A glutamate on a helix near the target's C-terminus was the landmark of this site: the starting nanobody flanked it with leucines and hydrogen-bonded to it through a serine. The target was an AlpA family phage regulatory protein from Pseudomonadota.

Target sequence: MSQQPSPIRLLRRPAVETIVGLKRSALYKMVADGRFPKPISLSDGKNPPVAWLEHEVMAFVEQRIARRDLAGPQ

Starting nanobody: EVQLVESGGGLVQAGGSLRLSCAASGFTVSRNLMGWYRQAPGKQRVVVASILSDGETNYPDSVKGRFTISRDNAKNTVYLQMNSLKPEDTAVYYCAKYSLSGGYSRHWGQGTQVTVSS

Structure prediction before any mutation:
Amino acid sequence: MSQQPSPIRLLRRPAVETIVGLKRSALYKMVADGRFPKPISLSDGKNPPVAWLEHEVMAFVEQRIARRDLAGPQ
Amino acid sequence: EVQLVESGGGLVQAGGSLRLSCAASGFTVSRNLMGWYRQAPGKQRVVVASILSDGETNYPDSVKGRFTISRDNAKNTVYLQMNSLKPEDTAVYYCAKYSLSGGYSRHWGQGTQVTVSS
């Protein structure tokens, strides 16, 4: 049975905060430092709403899990 | 639903090579953090290779340069190429999938025995 591609999901900031355990200021500092994926704009104009690609947020979590597992036994 | 079936284990002399396979069903390997772990008798299970959904790989120093994790997305299969094997590599090797929903649990295969004789 072939797998269908998963739909692209977007996450607004509160969901990202919950997934990664960072509050607004820490989250945006990591974005600015290049340590967390940049969000995309959801509209044109000044100060548009933003969202994150779910797969990019999950890849960040995967990296943290992988680093933890290298540090010791499971 | 989620199934992981390891194969390719066996008895090999020190310095030899083996390739382990992990055939996956019920999910897409390229969209998930996948890993190979091993457990020697009396020891805890430890990671020996991981491949992230974006393709990044990680290895502990004990196997770096000798082990290579890879995947074949068309076959939905993850591999572990093990070269320059040493007796201390003797263990049961497990393929694992992380679930990042529902509490971040791992799904394990049944394991495949690798025995490296001196």
């Amino acid at each position: 049975m072939s797998q269908q591609p998963s739909p692209i999901r977007l996450l607004r900031r509160p969901a990202v905060e919950t997934i990664v355990g960072l509050k607004r200021s820490a989250l945006y500092k990591m974005v600015a430092d290049g340590r967390f994926p940049k969000p995309i704009s959801l509209s044109d104009g000044k100060n548009p709403p933003v969202a994150w690609l779910e797969h990019e947020v999950m890849a960040f979590v995967e990296q943290r899990i992988a680093r933890r597992d290298l540090a010791g036994p499971q | 639903e989620v199934q992981l079936v390891e194969s390719g284990g066996g008895l090999v002399q020190a310095g030899g090579s083996l390739r382990l396979s992990c055939a996956a069903s019920g999910f897409t390997v390229s969209r998930n953090l996948m890993g190979w772990y091993r457990q020697a008798p009396g020891k805890q299970r430890v990671v020996v290779a991981s491949i992230l959904s974006d393709g990044e790989t990680n290895y502990p120093d004990s196997v770096k340069g000798r082990f290579t994790i890879s995947r074949d997305n068309a076959k939905n299969t993850v591999y572990l190429q093990m070269n320059s094997l040493k007796p201390e590599d003797t263990a049961v090797y497990y393929c694992a999938k992380y679930s990042l929903s529902g509490g971040y649990s791992r799904h394990w295969g049944q394991g495949t025995q690798v025995t490296v004789s001196s």

Every structure and effect on binding here was computed by a predictive model, and none was measured. Numbering runs sequentially along each chain, not by an antibody scheme.

That glutamate was Glu62, and its binder partners were Leu33 in CDR1 and Leu52 and Ser53 in CDR2. The nanobody's framework lay against target Asp69, Leu70, Pro73 and Gln74, while CDR3 reached target Ile65, Arg68, Asp69 and Gln74. Each variant was made from the template, meaning the best design so far.

L52Y+L100K was strongly disfavored by the calculation. Binder Leu52 had rested against target Glu62 and Gln63, while Leu100 in CDR3 had grazed target Met58, Val61, Glu62 and Ile65. The variant could not be placed reliably, and the pair alone did not show whether the ring or the charge was responsible.

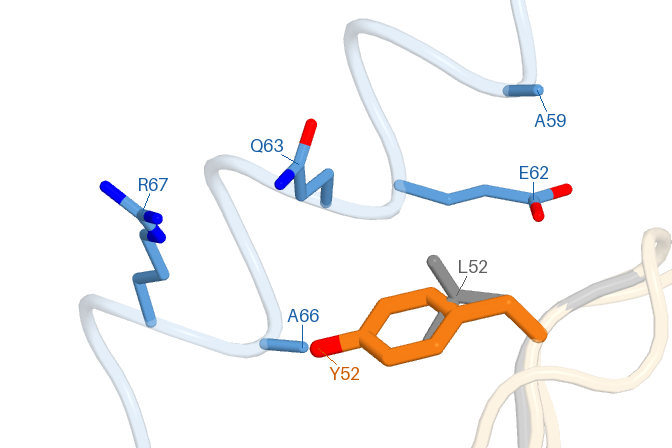
L52Y laid onto the template's pose, with the old side chain gray, the new one orange, and target residues including Glu62 and Gln63 blue. Dashes in these pictures mark polar contacts in a single prediction; a bond that most other predictions lack is treated as absent in the text.

L52N was far less likely to bind, by the model, and had no dependable pose. Asparagine is close to leucine in size but polar, which suggested that the carbon stems of target Glu62 and Gln63 needed a nonpolar partner.

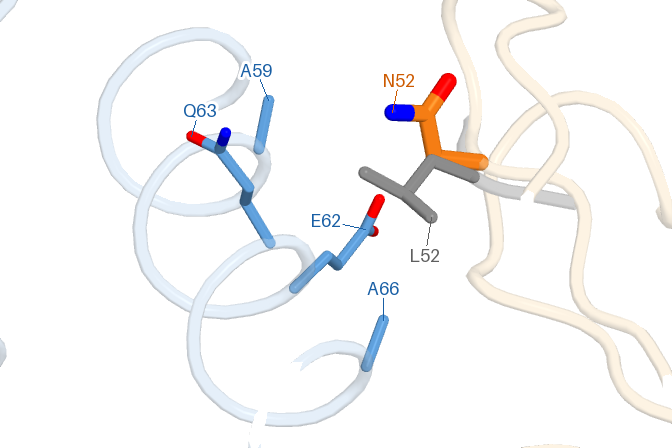
L52N overlaid on the template's pose beside target Ala59, Glu62, Gln63 and Ala66.

R31M+L52H was computed to be very unfavorable. Methionine could not reproduce the hydrogen bond from CDR1 Arg31 to target Ser6, and histidine put a polar ring in place of binder Leu52. With the complex left uncertain, either loss could have mattered.

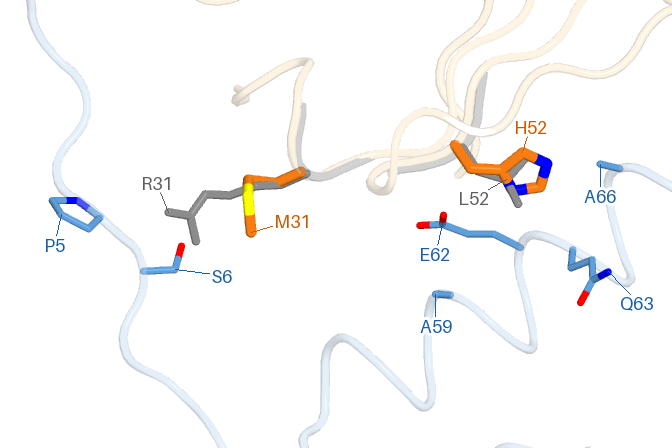
R31M+L52H set onto the template's pose, with target Pro5, Ser6, Glu62 and Gln63.

L52Y alone was also strongly disfavored by the calculation, so the tyrosine was damaging even without L100K. No trustworthy pose emerged. A long, flat ring probably could not fit against target Glu62 and Gln63 as the compact leucine had.

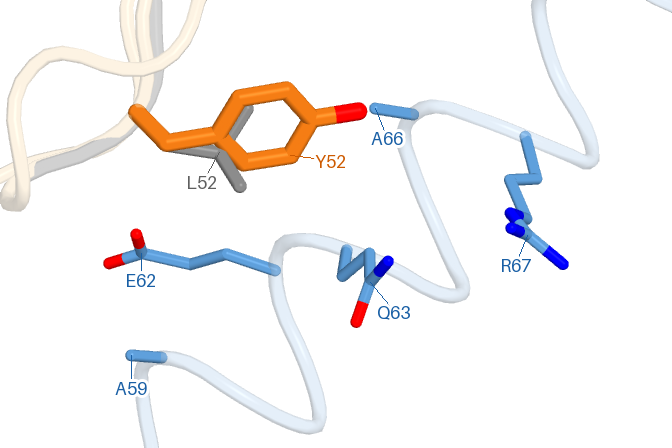
L52Y superimposed on the template's pose near target Glu62, Gln63, Ala66 and Arg67.

Y98V was favored by the calculation and became the template. Tyr98 in CDR3 had leaned on target Ile65 and hydrogen-bonded to target Arg68 and Asp69, whereas valine kept only the Ile65 contact. Other CDR3 residues took over the polar partners: Tyr104 gained a hydrogen bond to Arg68, and Arg106 a salt bridge with Asp69. Binder Asn58 eased away from target Leu70. The smaller side chain may have given its neighbors room to pair more effectively with the helix.

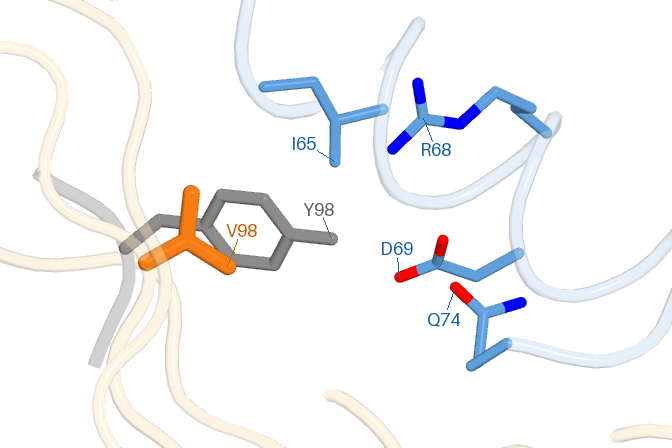
Y98V with target Ile65, Arg68, Asp69 and Gln74.

L33K made the new template far less likely to bind, by the model. Binder Leu33 had nestled against target Glu62 and Ile65, and the variant found no reliable placement. Although lysine complements glutamate in charge, burying it beside isoleucine plausibly cost more than any attraction repaid.

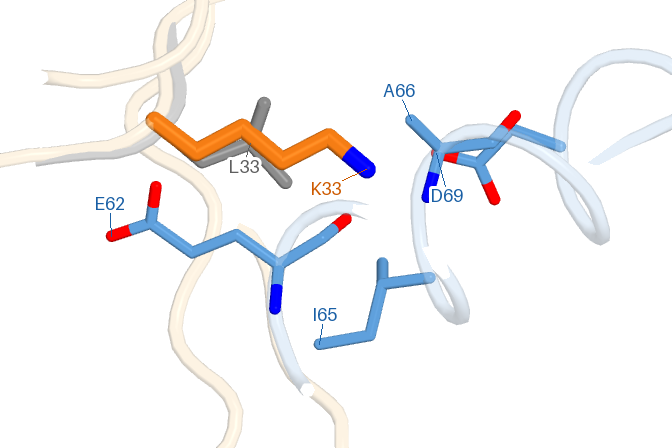
L33K laid onto the template's pose among target Glu62, Ile65, Ala66 and Asp69.

D54N was computed to be favorable and was carried forward with Y98V. Asp54 in CDR2 had only brushed target Ala59, but asparagine settled against it. The edit kept the shape and removed a negative charge, which may have eased the approach to a helix bearing target Glu62 one turn away.

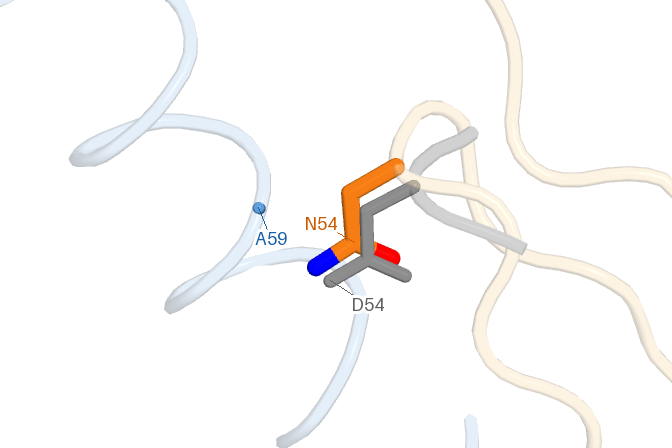
D54N next to target Ala59.

T28A was essentially neutral in the calculation and was not kept. Both threonine and alanine at this CDR1 position only skimmed target Gln3, consistent with a peripheral role. Binder Arg31 lost its packing against target Ser6 at no evident cost.

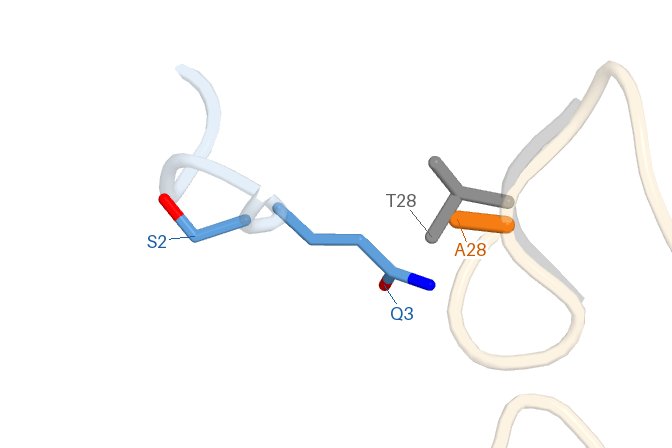
T28A beside target Ser2 and Gln3.

N58Q+V98S was about as likely to bind as the template, by the model, so the template stood. In CDR2, glutamine kept asparagine's glancing contacts with target Gln63, Ala66 and Leu70 and also brushed Arg67. Binder Val98 was by now only just reaching target Ile65, and serine made no lasting contact. Unless the edits offset each other, that light touch contributed little.

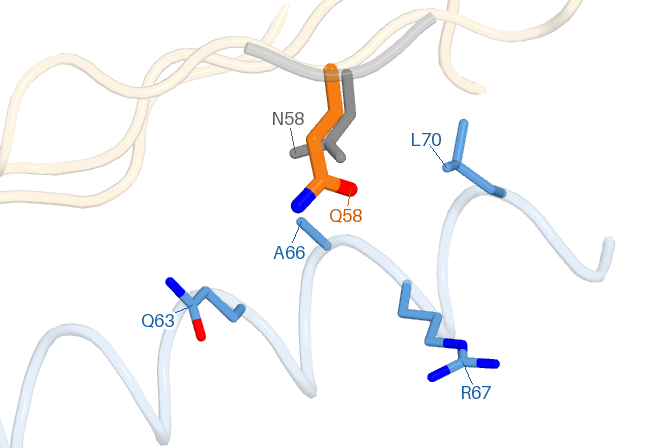
N58Q with target Gln63, Ala66, Arg67 and Leu70.

The calculation strongly disfavored L33D and gave no credible pose. The edit replaced the binder's nonpolar contact with target Glu62 and Ile65 by a short carboxylate likely to repel the glutamate. Since both charges had fared badly here, hydrophobic character appeared to be the requirement.

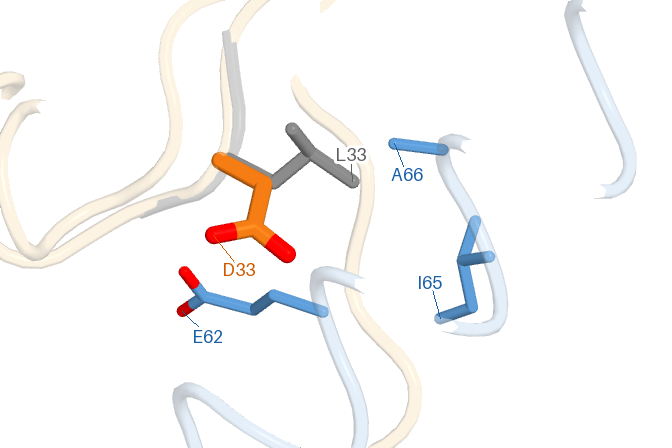
L33D overlaid on the template's pose near target Glu62, Ile65 and Ala66.

S53N was computed to be very unfavorable. Binder Ser53 had hydrogen-bonded to target Glu62 through both backbone and hydroxyl. Asparagine preserved the backbone bond, but its side chain merely rested on the glutamate. Serine's short reach probably allowed a geometry that the longer amide could not copy.

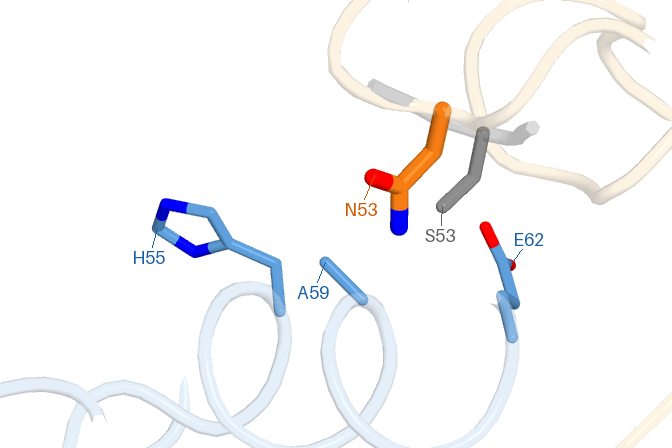
S53N with target His55, Ala59 and Glu62.

With R31Y+R106G, the nanobody was far less likely to bind, by the model. Binder Arg31 had hydrogen-bonded to the backbone of target Gln4 and lain against Ser6, while binder Arg106 had formed the salt bridge with target Asp69. The variant's placement was too uncertain to interpret, and the two edits could not be separated.

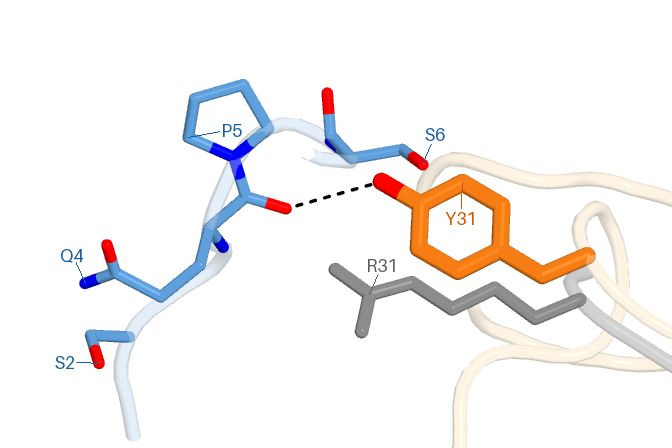
R31Y near target Ser2, Gln4, Pro5 and Ser6.

L33K+S53R was heavily disfavored by the calculation, with no settled pose. It traded leucine's contact with target Glu62 and Ile65, and serine's hydroxyl bond to Glu62, for long, positive side chains. L33K had already been damaging alone, so this said little about the arginine.

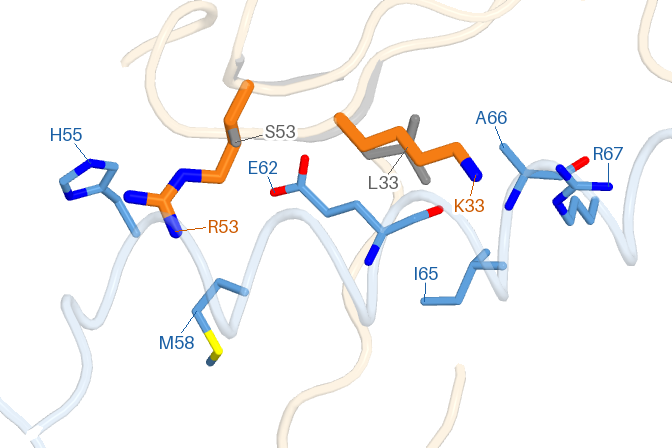
L33K+S53R set onto the template's pose, with target His55, Met58, Glu62 and Ile65.

R106W was computed to be highly unfavorable. Binder Arg106 had paired with target Asp69 despite the like charge of target Arg68 nearby, whereas tryptophan lay against target Ile65. Binder Asn58 regained its packing with target Leu70, but target Gln74 lost both its contact with framework Tyr37 and its backbone hydrogen bond with framework Arg45. The new packing apparently could not repay the lost salt bridge and the loosened target tail.

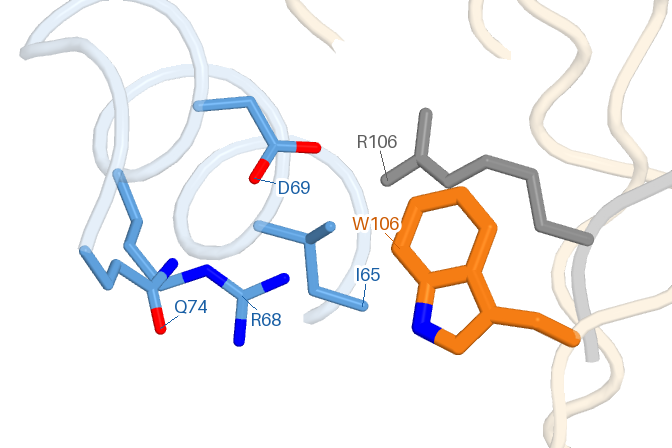
R106W among target Ile65, Arg68, Asp69 and Gln74.

R106N was disfavored by the calculation, though less severely. Asparagine gave up the salt bridge and held no persistent target contact. Binder Leu100 shifted from target Val61 to Glu62, and binder Arg31 and Tyr104 lost their packing with target Ser6 and Ile65, respectively. Reaching target Asp69 with a positive charge seemed worth more than relieving any repulsion from Arg68.

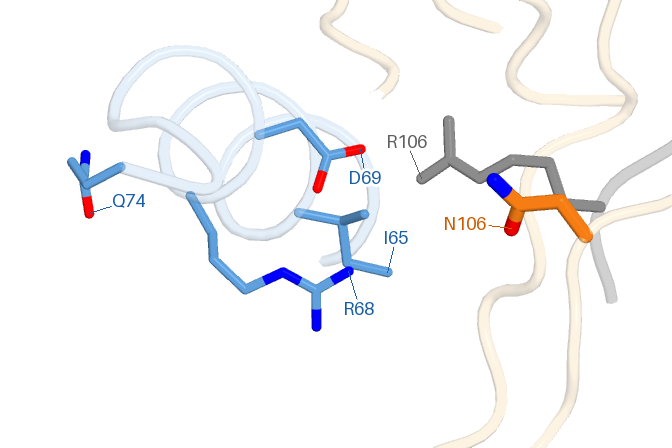
R106N with target Ile65, Arg68, Asp69 and Gln74.

Y59R+V98T was more likely to bind, by the model, and became the template. At CDR2 position 59, arginine only grazed target Leu70, as tyrosine had. Binder Thr98 sat against target Ile65, which the similarly shaped valine had scarcely reached. That closer fit may have helped, but neither edit was tested alone, and the contacts did not fully explain the gain.

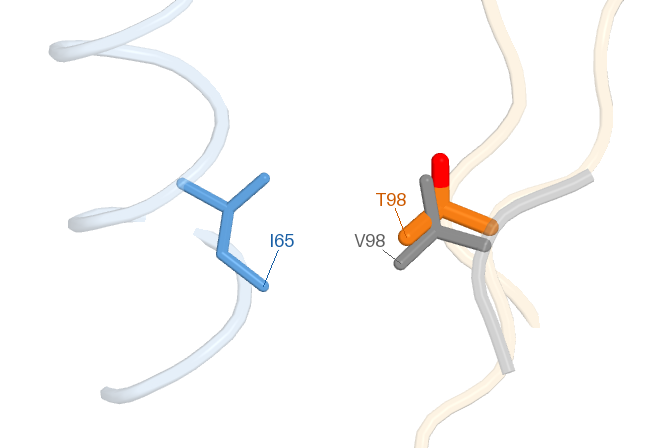
V98T beside target Ile65.

The calculation strongly disfavored S53Y. Tyrosine kept the backbone bond to target Glu62 and reached target His55, but the side-chain bond to Glu62 vanished, as did a backbone hydrogen bond from framework Asn73 to target Gln3. As with asparagine, a larger polar group seemed unable to stand in for serine's closely held hydroxyl.

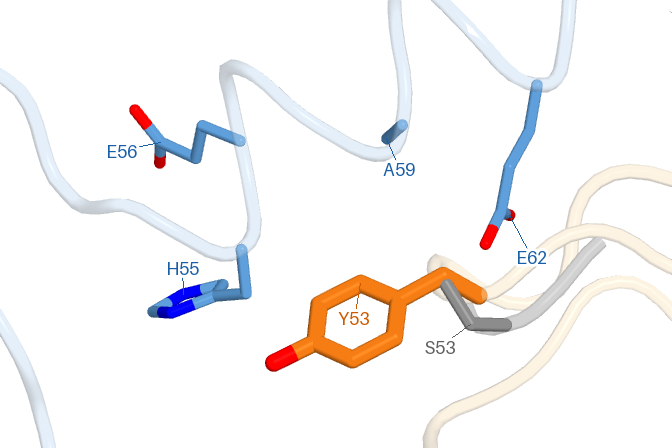
S53Y with target His55, Glu56, Ala59 and Glu62.

S53R+R106H was computed to be very unfavorable and yielded no reliable complex. It removed the binder's hydroxyl at target Glu62, along with the arginine that paired with target Asp69 and, in this template, hydrogen-bonded to Gln74. Both positions had been sensitive to single edits, so either could have contributed.

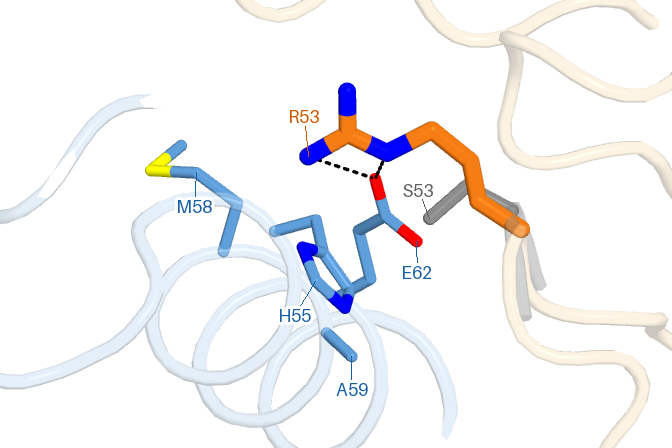
S53R near target His55, Met58, Ala59 and Glu62.

T28A, repeated on the current template, again made no appreciable difference to the calculation and was not kept. Binder Thr28 now rested on target Gln3. Alanine lost that contact, and binder Arg31 again lost its packing with target Ser6, suggesting that neither interaction carried much weight.

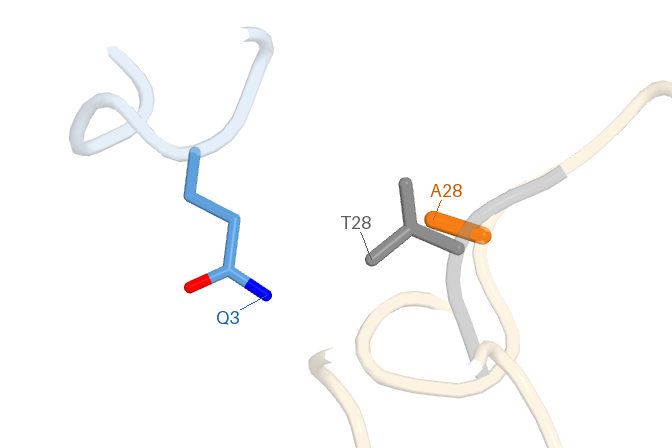
T28A next to target Gln3.

The best design of the series carried D54N+Y59R+Y98T relative to the start. It was far more likely to bind than the starting nanobody, by the model, although its interface was predicted with only moderate confidence.

Final nanobody: EVQLVESGGGLVQAGGSLRLSCAASGFTVSRNLMGWYRQAPGKQRVVVASILSNGETNRPDSVKGRFTISRDNAKNTVYLQMNSLKPEDTAVYYCAKTSLSGGYSRHWGQGTQVTVSS

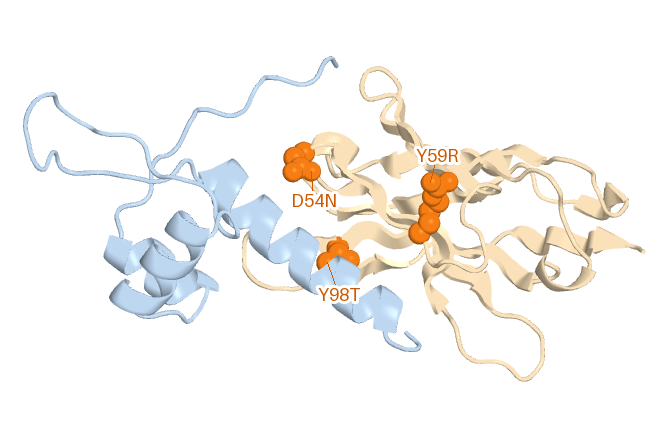
The whole final complex, with the target pale blue, the binder pale orange, and side chains that differ from the start as orange spheres.

The predictions favored a binder that enclosed target Glu62 with aliphatic side chains and a short hydrogen-bond donor, supplied by Leu33, Leu52 and Ser53. Nearby, neutral asparagine at binder position 54 was preferred to aspartate against target Ala59. Farther along the helix, they favored a small residue such as valine or threonine at binder position 98, facing target Ile65, with binder Tyr104 bonding to target Arg68 and binder Arg106 pairing with target Asp69. Framework Tyr37, Gln44 through Val47, and Pro60 held the end of the target's helix and its tail, although no edit tested them. Binder position 28 appeared tolerant, as did 58 on the weaker evidence of a paired edit.

The changes to avoid in the binder, by the model, were a charge of either sign at 33, a polar or aromatic residue at 52, a larger side chain at 53, and loss of the arginine at 106. Binder Arg31 was replaced only alongside edits at sensitive positions, so its own contribution to predicted binding remained unresolved.